The target is 7,8-dihydroneopterin aldolase, an enzyme of folate biosynthesis. Its site combines acidic helix residues with loops bearing hydrophobic, polar and charged side chains.

Target sequence: MNDKIFLEGMRFYGYHGVLEAENEIGQIFLVDIYLTLDLKDAGESDSVFETVNYADVYEDVKEIMEGTPVNLLEHLAEHIAKRINSHYNRVMETRVRITKENPPIPGHYKGVGIEITRVNQS

Starting nanobody: QVQLVESGGGLVQAGGSLRLSCAASGRTISRYNMGWFRQAPGKERESVAAILHDGGLTHYADSVKGRFTISRDNSKNTVYLQMNSLKPEDTAVYYCAASRDGGVTRPEYIHYWGQGTQVTVSS

Structure prediction before any mutation:
């Protein structure tokens, strides 16, 4: 199955990280989400009752990203993937990418981040 | 966790009306799509009506269109099914259902089920 719903470039201001500067000053976190599910019935019926509403997914991500600060991007991503897989039974797989665009780390890059994929086993 | 408890079922004569209620507890249903299903003896459980959490868009089975109305009151954490012009073929156990999916019209995508309430339509 290769059909996907995606939310790209969601931006959240947060205080996650292990560095004191990250916890005190904060930074922008970019989140990209890709949900694998079968979109055939929604496409054929034009029915909102046959799909996952990406506005609902956005609110789930927002709750986690704007919640209590955590140390690791991996922890945020794991929590997001678990939340989405548990809320949306028709989602087969959730891919989460989280990027720090301006981390307080010496160097010249567009950003640093992680990406995970979690199969929905329920 | 969401717990769903149906009420308002019973015996009613053909042509009559009945209003089912589904009270939710444990969590607000404000972000849940809600639906009603029914199961008659010897039949598979079927979707009757559904209502989305945002905008209140509704869906009805063809067999109940124009006779049944689904509604929700998020402030009371409750969903309703108004059943008018009842027929003997409406006799079934009626189940309240909740899902974060639009799939609230398909049993396999339901996250929470109520225990069911019996509706019997006869003379």
């Amino acid at each position: 199955m290769n059909d996907k719903i995606f939310l790209e470039g969601m931006r959240f201001y947060g205080y996650h990280g292990v560095l004191e500067a990250e916890n005190e000053i904060g930074q922008i976190f970019l989140v990209d989400i890709y949900l694998t599910l079968d979109l055939k019935d929604a496409g054929e019926s034009d029915s909102v009752f046959e799909t996952v509403n990406y506005a609902d997914v956005y609110e789930d991500v927002k709750e986690i990203m704007e919640g209590t600060p955590v140390n690791l991007l991996e922890h945020l991503a794991e929590h997001i993937a678990k939340r989405i897989n548990s809320h949306y039974n028709r989602v087969m797989e959730t891919r989460v990418r989280i990027t720090k665009e301006n981390p307080p780390i010496p160097g010249h890059y567009k950003g640093v981040g992680i990406e995970i994929t979690r199969v929905n086993q329920s | 966790q969401v717990q769903l408890v149906e009420s308002g079922g019973g015996l009613v004569q053909a042509g009559g009306s009945l209003r089912l209620s589904c009270a939710a507890s444990g969590r607000t249903i404000s972000r849940y799509n809600m639906g009603w299903f029914r199961q008659a003896p010897g039949k598979e459980r079927e979707s009757v009506a559904a209502i989305l959490h945002d905008g209140g868009l509704t869906h009805y089975a063809d067999s109940v269109k124009g006779r049944f109305t689904i509604s929700r009151d998020n402030s009371k954490n409750t969903v309703y099914l108004q059943m008018n012009s009842l027929k003997p073929e409406d006799t079934a156990v009626y189940y309240c259902a909740a899902s974060r999916d639009g799939g609230v019209t398909r049993p396999e995508y339901i996250h929470y089920w109520g225990q069911g309430t019996q509706v019997t339509v006869s003379s």

Numbering runs sequentially along each chain, without an antibody scheme. All structures and binding effects here are computed, not measured.

Initially, the nanobody's CDR2 and CDR3 surround the target's Val48 and Phe49, while CDR3 also reaches target residues His87 to Arg90. Binder Arg31 and Arg100 pair with target Asp60, and binder Arg106 with target Asp41 and Glu50. Each mutant is built on and compared with the reference, the best design so far.

The first mutant, G102N in CDR3, ranks better. The glycine made a backbone hydrogen bond with target Thr51; the asparagine instead bonds to the backbone of target Val48 and rests against Phe49. A neutral polar side chain seems to suit this loop's available backbone groups. This becomes the reference.

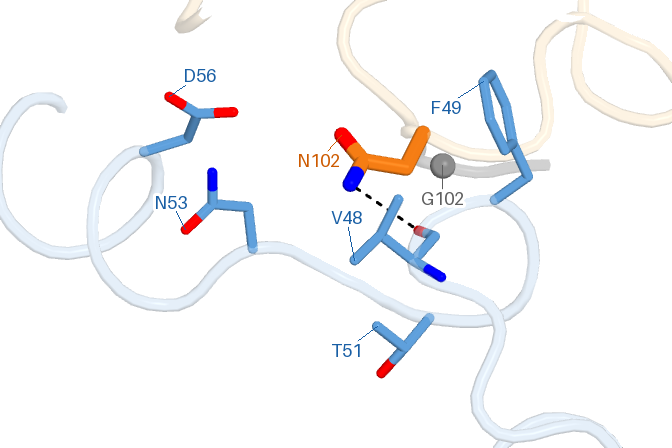
G102N near target Val48, Phe49 and Thr51, with the old side chain gray, the new one orange and target residues blue. Only one of the repeated predictions is pictured each time, with dashes for its possible hydrogen bonds; only those that persist from model to model count as bonds in the text.

With H53R and N102D, computed binding goes down sharply. In CDR2, Arg53 turns the histidine's hydrogen bond with target Asp56 into a salt bridge. Asp102, however, leaves target Val48 and Phe49 for Asn53 and sits near Asp56. Repulsion between the aspartates is a plausible cause, though neither edit is isolated.

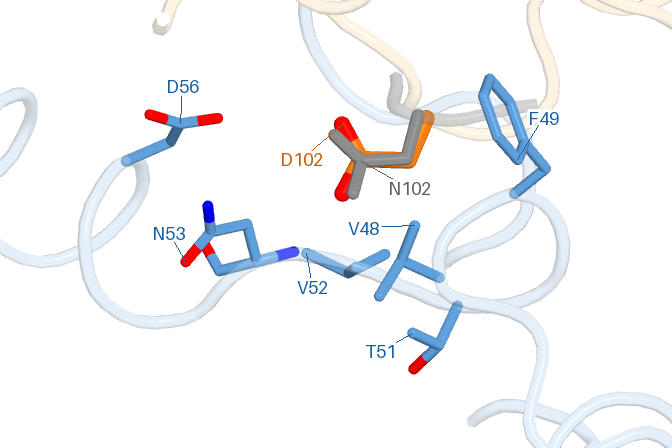
N102D among target Val48, Phe49, Asn53 and Asp56.

Pairing D101P with N102D ranks far worse. No reliable binding arrangement emerges, so only the old contacts offer clues. Proline removes binder Asp101's salt bridge with target Arg90 and constrains CDR3, while position 102 again takes a negative charge. Either could be responsible.

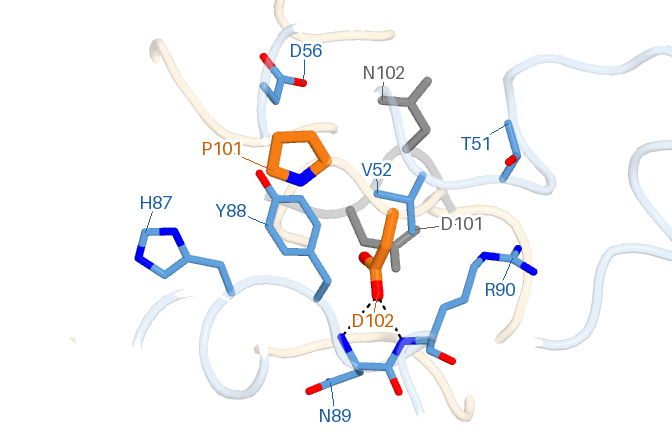
N102D and D101P near target Thr51, Asp56 and Arg90.

L52F with D101R is expected to hurt badly. This complex cannot be modelled with confidence. Phenylalanine adds bulk where CDR2's Leu52 fitted against target Val48 and Phe49, and arginine reverses the charge facing target Arg90. Crowding and repulsion are both possible.

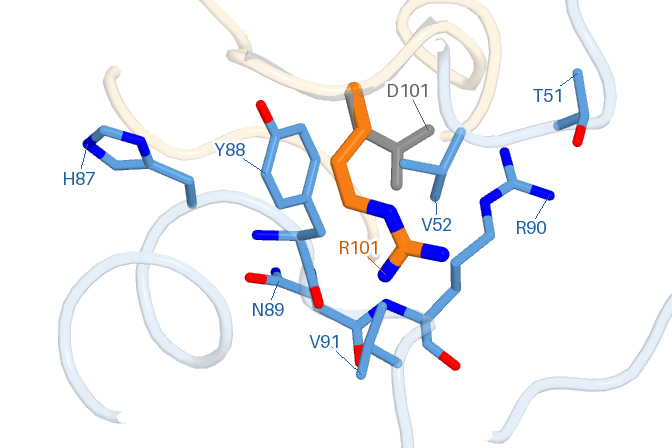
D101R laid onto the earlier design's pose, near target Tyr88, Asn89 and Arg90.

H53K and R100I together leave computed binding about level. Lys53 forms a salt bridge with target Asp56. In CDR3, Ile100 gives up the arginine's salt bridge with target Asp60 and its hydrogen bonds, but still lies against target His87 and Tyr88. Those polar contacts may be dispensable, or the lysine may compensate. Neither edit is kept.

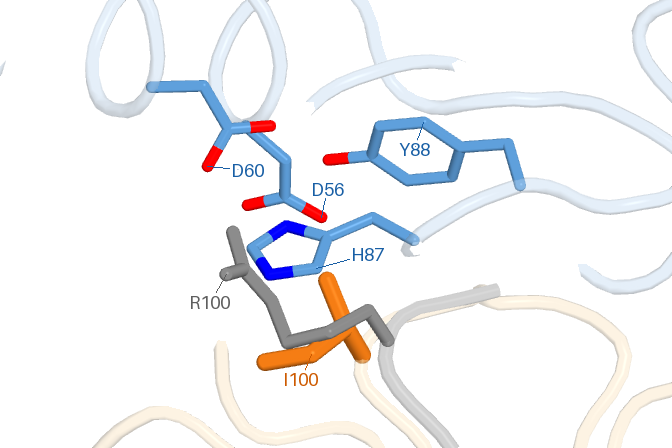
R100I beside target Asp56, Asp60, His87 and Tyr88.

D101Y alone ranks far worse. The nanobody's placement becomes uncertain once a large, neutral ring replaces the carboxylate paired with target Arg90. Position 101 is therefore sensitive by itself, although lost charge and added bulk remain confounded.

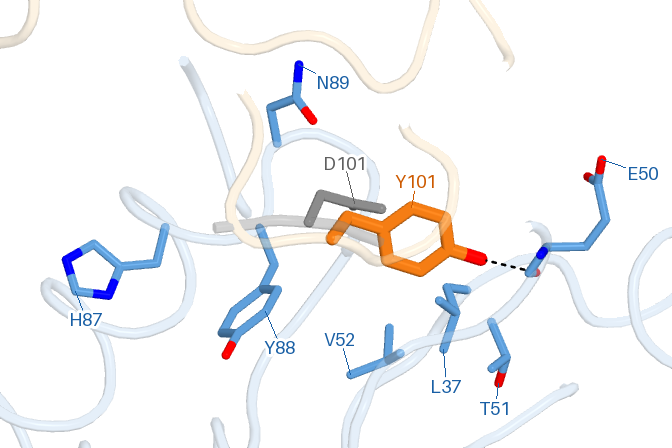
D101Y near target Thr51, His87, Tyr88 and Asn89.

Computed binding falls steeply for R106P with H111Y, both in CDR3. Arg106 had formed salt bridges with target Asp41 and Glu50, and His111 had hydrogen-bonded to target Ser86, His87 and Asn89. Proline cannot pair with the acids, and tyrosine may be too large, but there is no dependable model of the complex to tell these explanations apart.

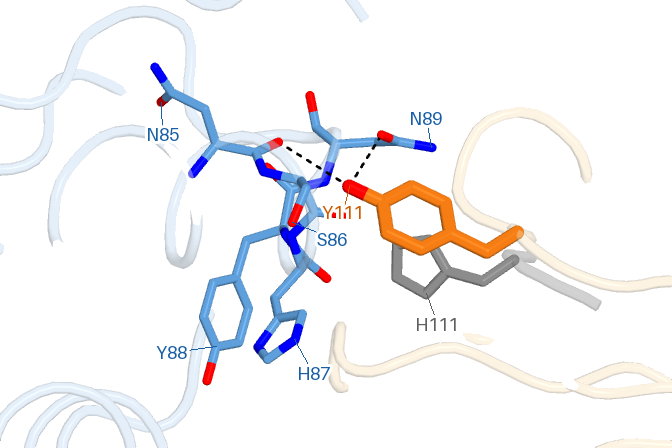
H111Y near target Ser86, His87 and Asn89.

The mutant carrying T58V and Y109Q ranks about the same. CDR2 position 58 only grazes target Phe49 with either side chain. In CDR3, Gln109 preserves the tyrosine's contact with target Arg90 and adds a hydrogen bond to its backbone, suggesting that a ring is unnecessary here. The reference stands.

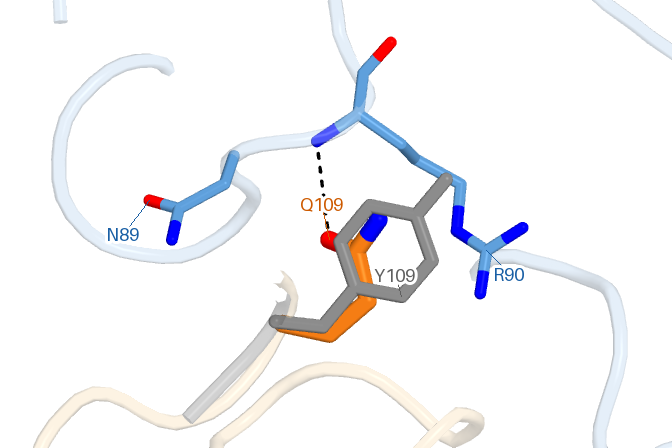
Y109Q beside target Asn89 and Arg90.

A50S plus H53F, both in CDR2, is expected to hurt considerably. No trustworthy pose results. Ala50 had little contact with target Phe49, whereas His53 hydrogen-bonded to target Asp56. Phenylalanine offers that carboxylate no donor, making it the likelier culprit, although the serine cannot be cleared.

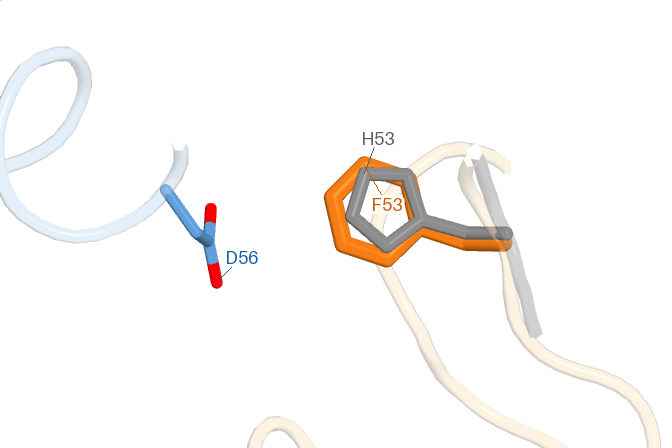
H53F beside target Asp56.

With M34T in CDR1 and S99A in CDR3, computed binding goes up. Neither position touches the target consistently, before or after. Nearby, binder Asp101 settles against target Arg90 and binder Asn102 gains a backbone hydrogen bond with target Thr51, while binder Arg100 loses its bond to target Tyr88. The effect may come through loop shape, and neither edit can take sole credit. Both enter the reference.

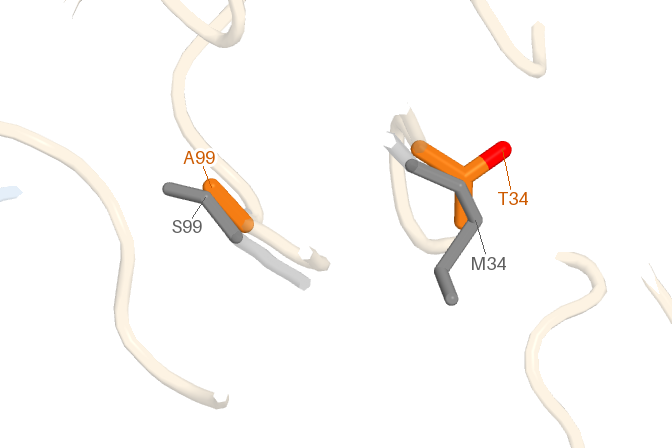
M34T and S99A, with no target residue close enough to be drawn.

D101N ranks far worse. Asparagine is nearly the size of aspartate but uncharged, and it trades the salt bridge with target Arg90 for contacts with target Tyr88 and Asn89. Binder Asn102 and Gly103 also lose backbone hydrogen bonds to target Thr51 and Phe49. Charge, more than size, therefore seems to explain this position's sensitivity, perhaps because the salt bridge anchors CDR3.

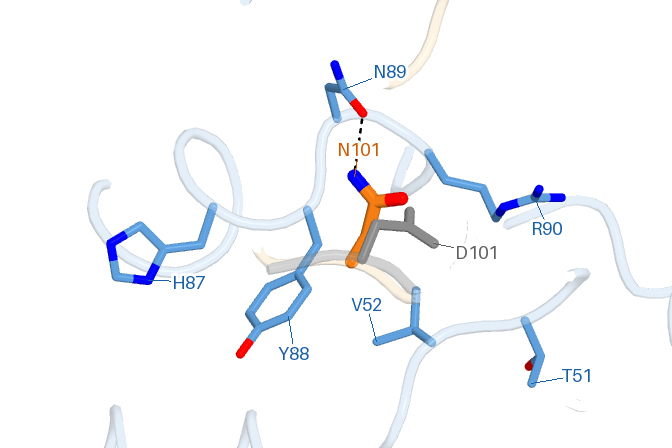
D101N near target Thr51, Tyr88, Asn89 and Arg90.

R100G with H111N makes little predicted difference. Glycine surrenders the salt bridge with target Asp60 and only brushes Asp56, His87 and Tyr88. Asn111 retains the histidine's bond to the backbone of target Ser86 and adds one to Asn89, while binder Tyr32 moves against target His87. Such gains may offset the missing arginine. The edits are not carried forward.

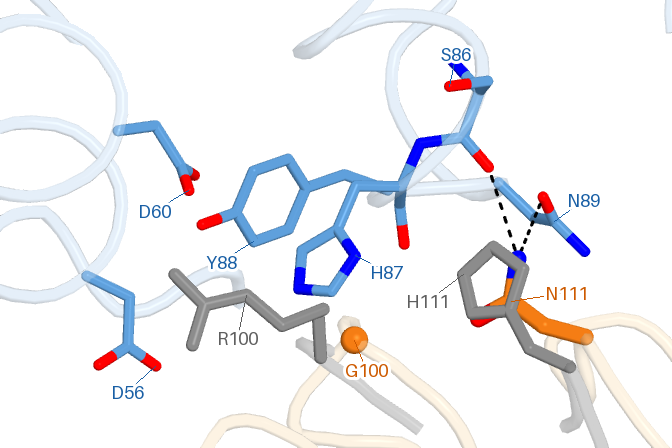
R100G and H111N near target Asp60, Ser86, His87, Tyr88 and Asn89.

Combining R31F with H111N is expected to help. In this reference, CDR1's Arg31 merely leans on target Glu59; phenylalanine instead meets target His87, a reasonable partner for an aromatic ring. The hydrogen bond from binder position 111 shifts from the backbone of target Ser86 to that of His87. Better engagement of this helix end may explain the gain, though neither edit is tested alone. The mutant becomes the reference.

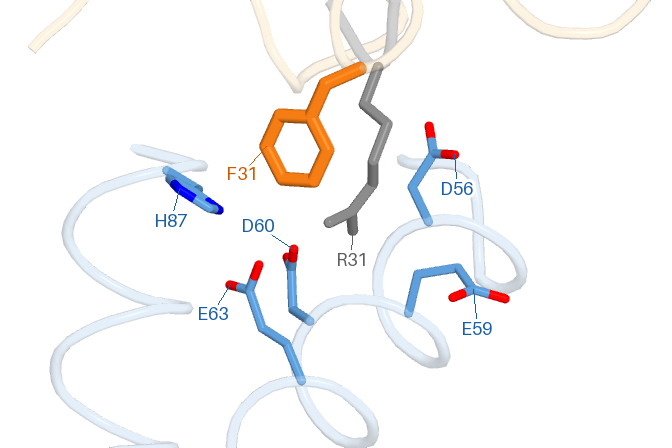
R31F near target Asp56, Glu59, Asp60 and His87.

L52W sends computed binding down sharply. Leucine contacted both Val48 and Phe49 on the target, whereas tryptophan keeps only Phe49. Together with the earlier mutant containing L52F, this suggests that a compact aliphatic side chain fits here better than a bulky ring.

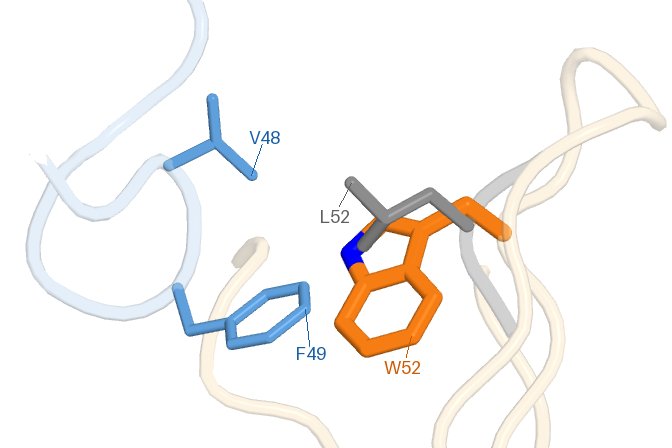
L52W against target Val48 and Phe49.

The R100M and D101W mutant ranks far worse. Its docking is unresolved, and the edits remove the salt bridges to target Asp60 and Arg90, respectively. Since other mutants tolerate losing binder Arg100, while every replacement of Asp101 fares poorly, the tryptophan is the stronger suspect.

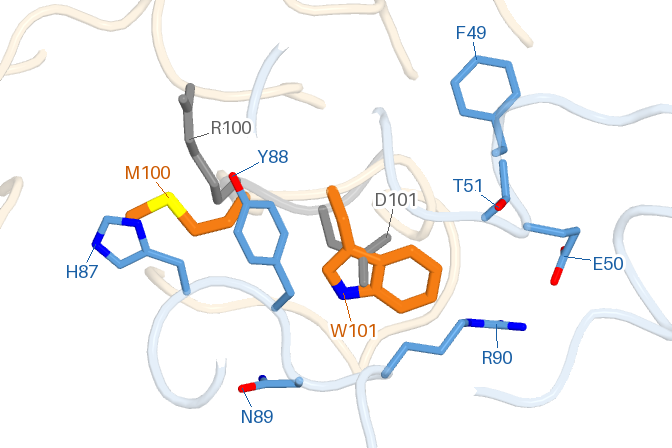
D101W and R100M near target His87, Tyr88, Asn89 and Arg90.

For R100F with Y109N, computed binding is roughly unchanged. Phe100 stays against target His87 and Tyr88 but loses Asp56 and Asp60, and Asn109 only skims target Asn89 and Arg90. Binder Arg27 and Phe31 also let go of target Glu63 and His87. The contacts do not explain why these losses cost so little. The reference stays.

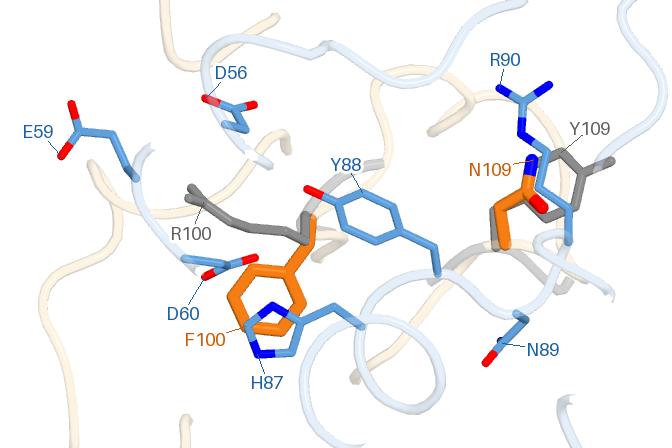
R100F and Y109N near target Asp60, His87, Tyr88 and Arg90.

The best design carries R31F, M34T, S99A, G102N and H111N. It ranks far better than the start, and its interface is predicted with confidence.

Final nanobody: QVQLVESGGGLVQAGGSLRLSCAASGRTISFYNTGWFRQAPGKERESVAAILHDGGLTHYADSVKGRFTISRDNSKNTVYLQMNSLKPEDTAVYYCAAARDNGVTRPEYINYWGQGTQVTVSS

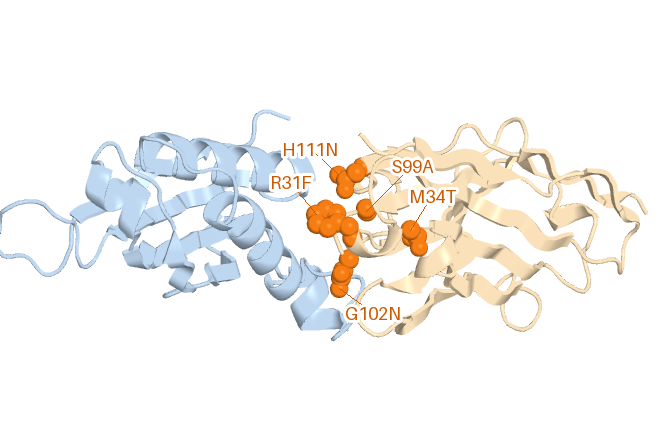
The final complex, with the target pale blue, the binder pale orange and side chains that differ from the start as orange spheres.

For this target, the predictions most clearly favor aspartate at binder position 101, facing target Arg90, and leucine at 52, against target Val48 and Phe49. They also favor neutral asparagine at 102 for the backbone of that same loop. With less certainty, they support a hydrogen-bond donor at 53 for target Asp56 and arginine at 106 for target Asp41 and Glu50. Binder Phe31 with Asn111, both at target His87, and Thr34 with Ala99, away from the interface, are supported as pairs. Binder positions 100 and 109 appear permissive despite their contacts.

The predictions argue against removing the negative charge at 101 or placing a bulky ring at 52. On the weaker evidence of combined edits, they also disfavor an acid at 102, phenylalanine at 53, and proline at 106 with tyrosine at 111.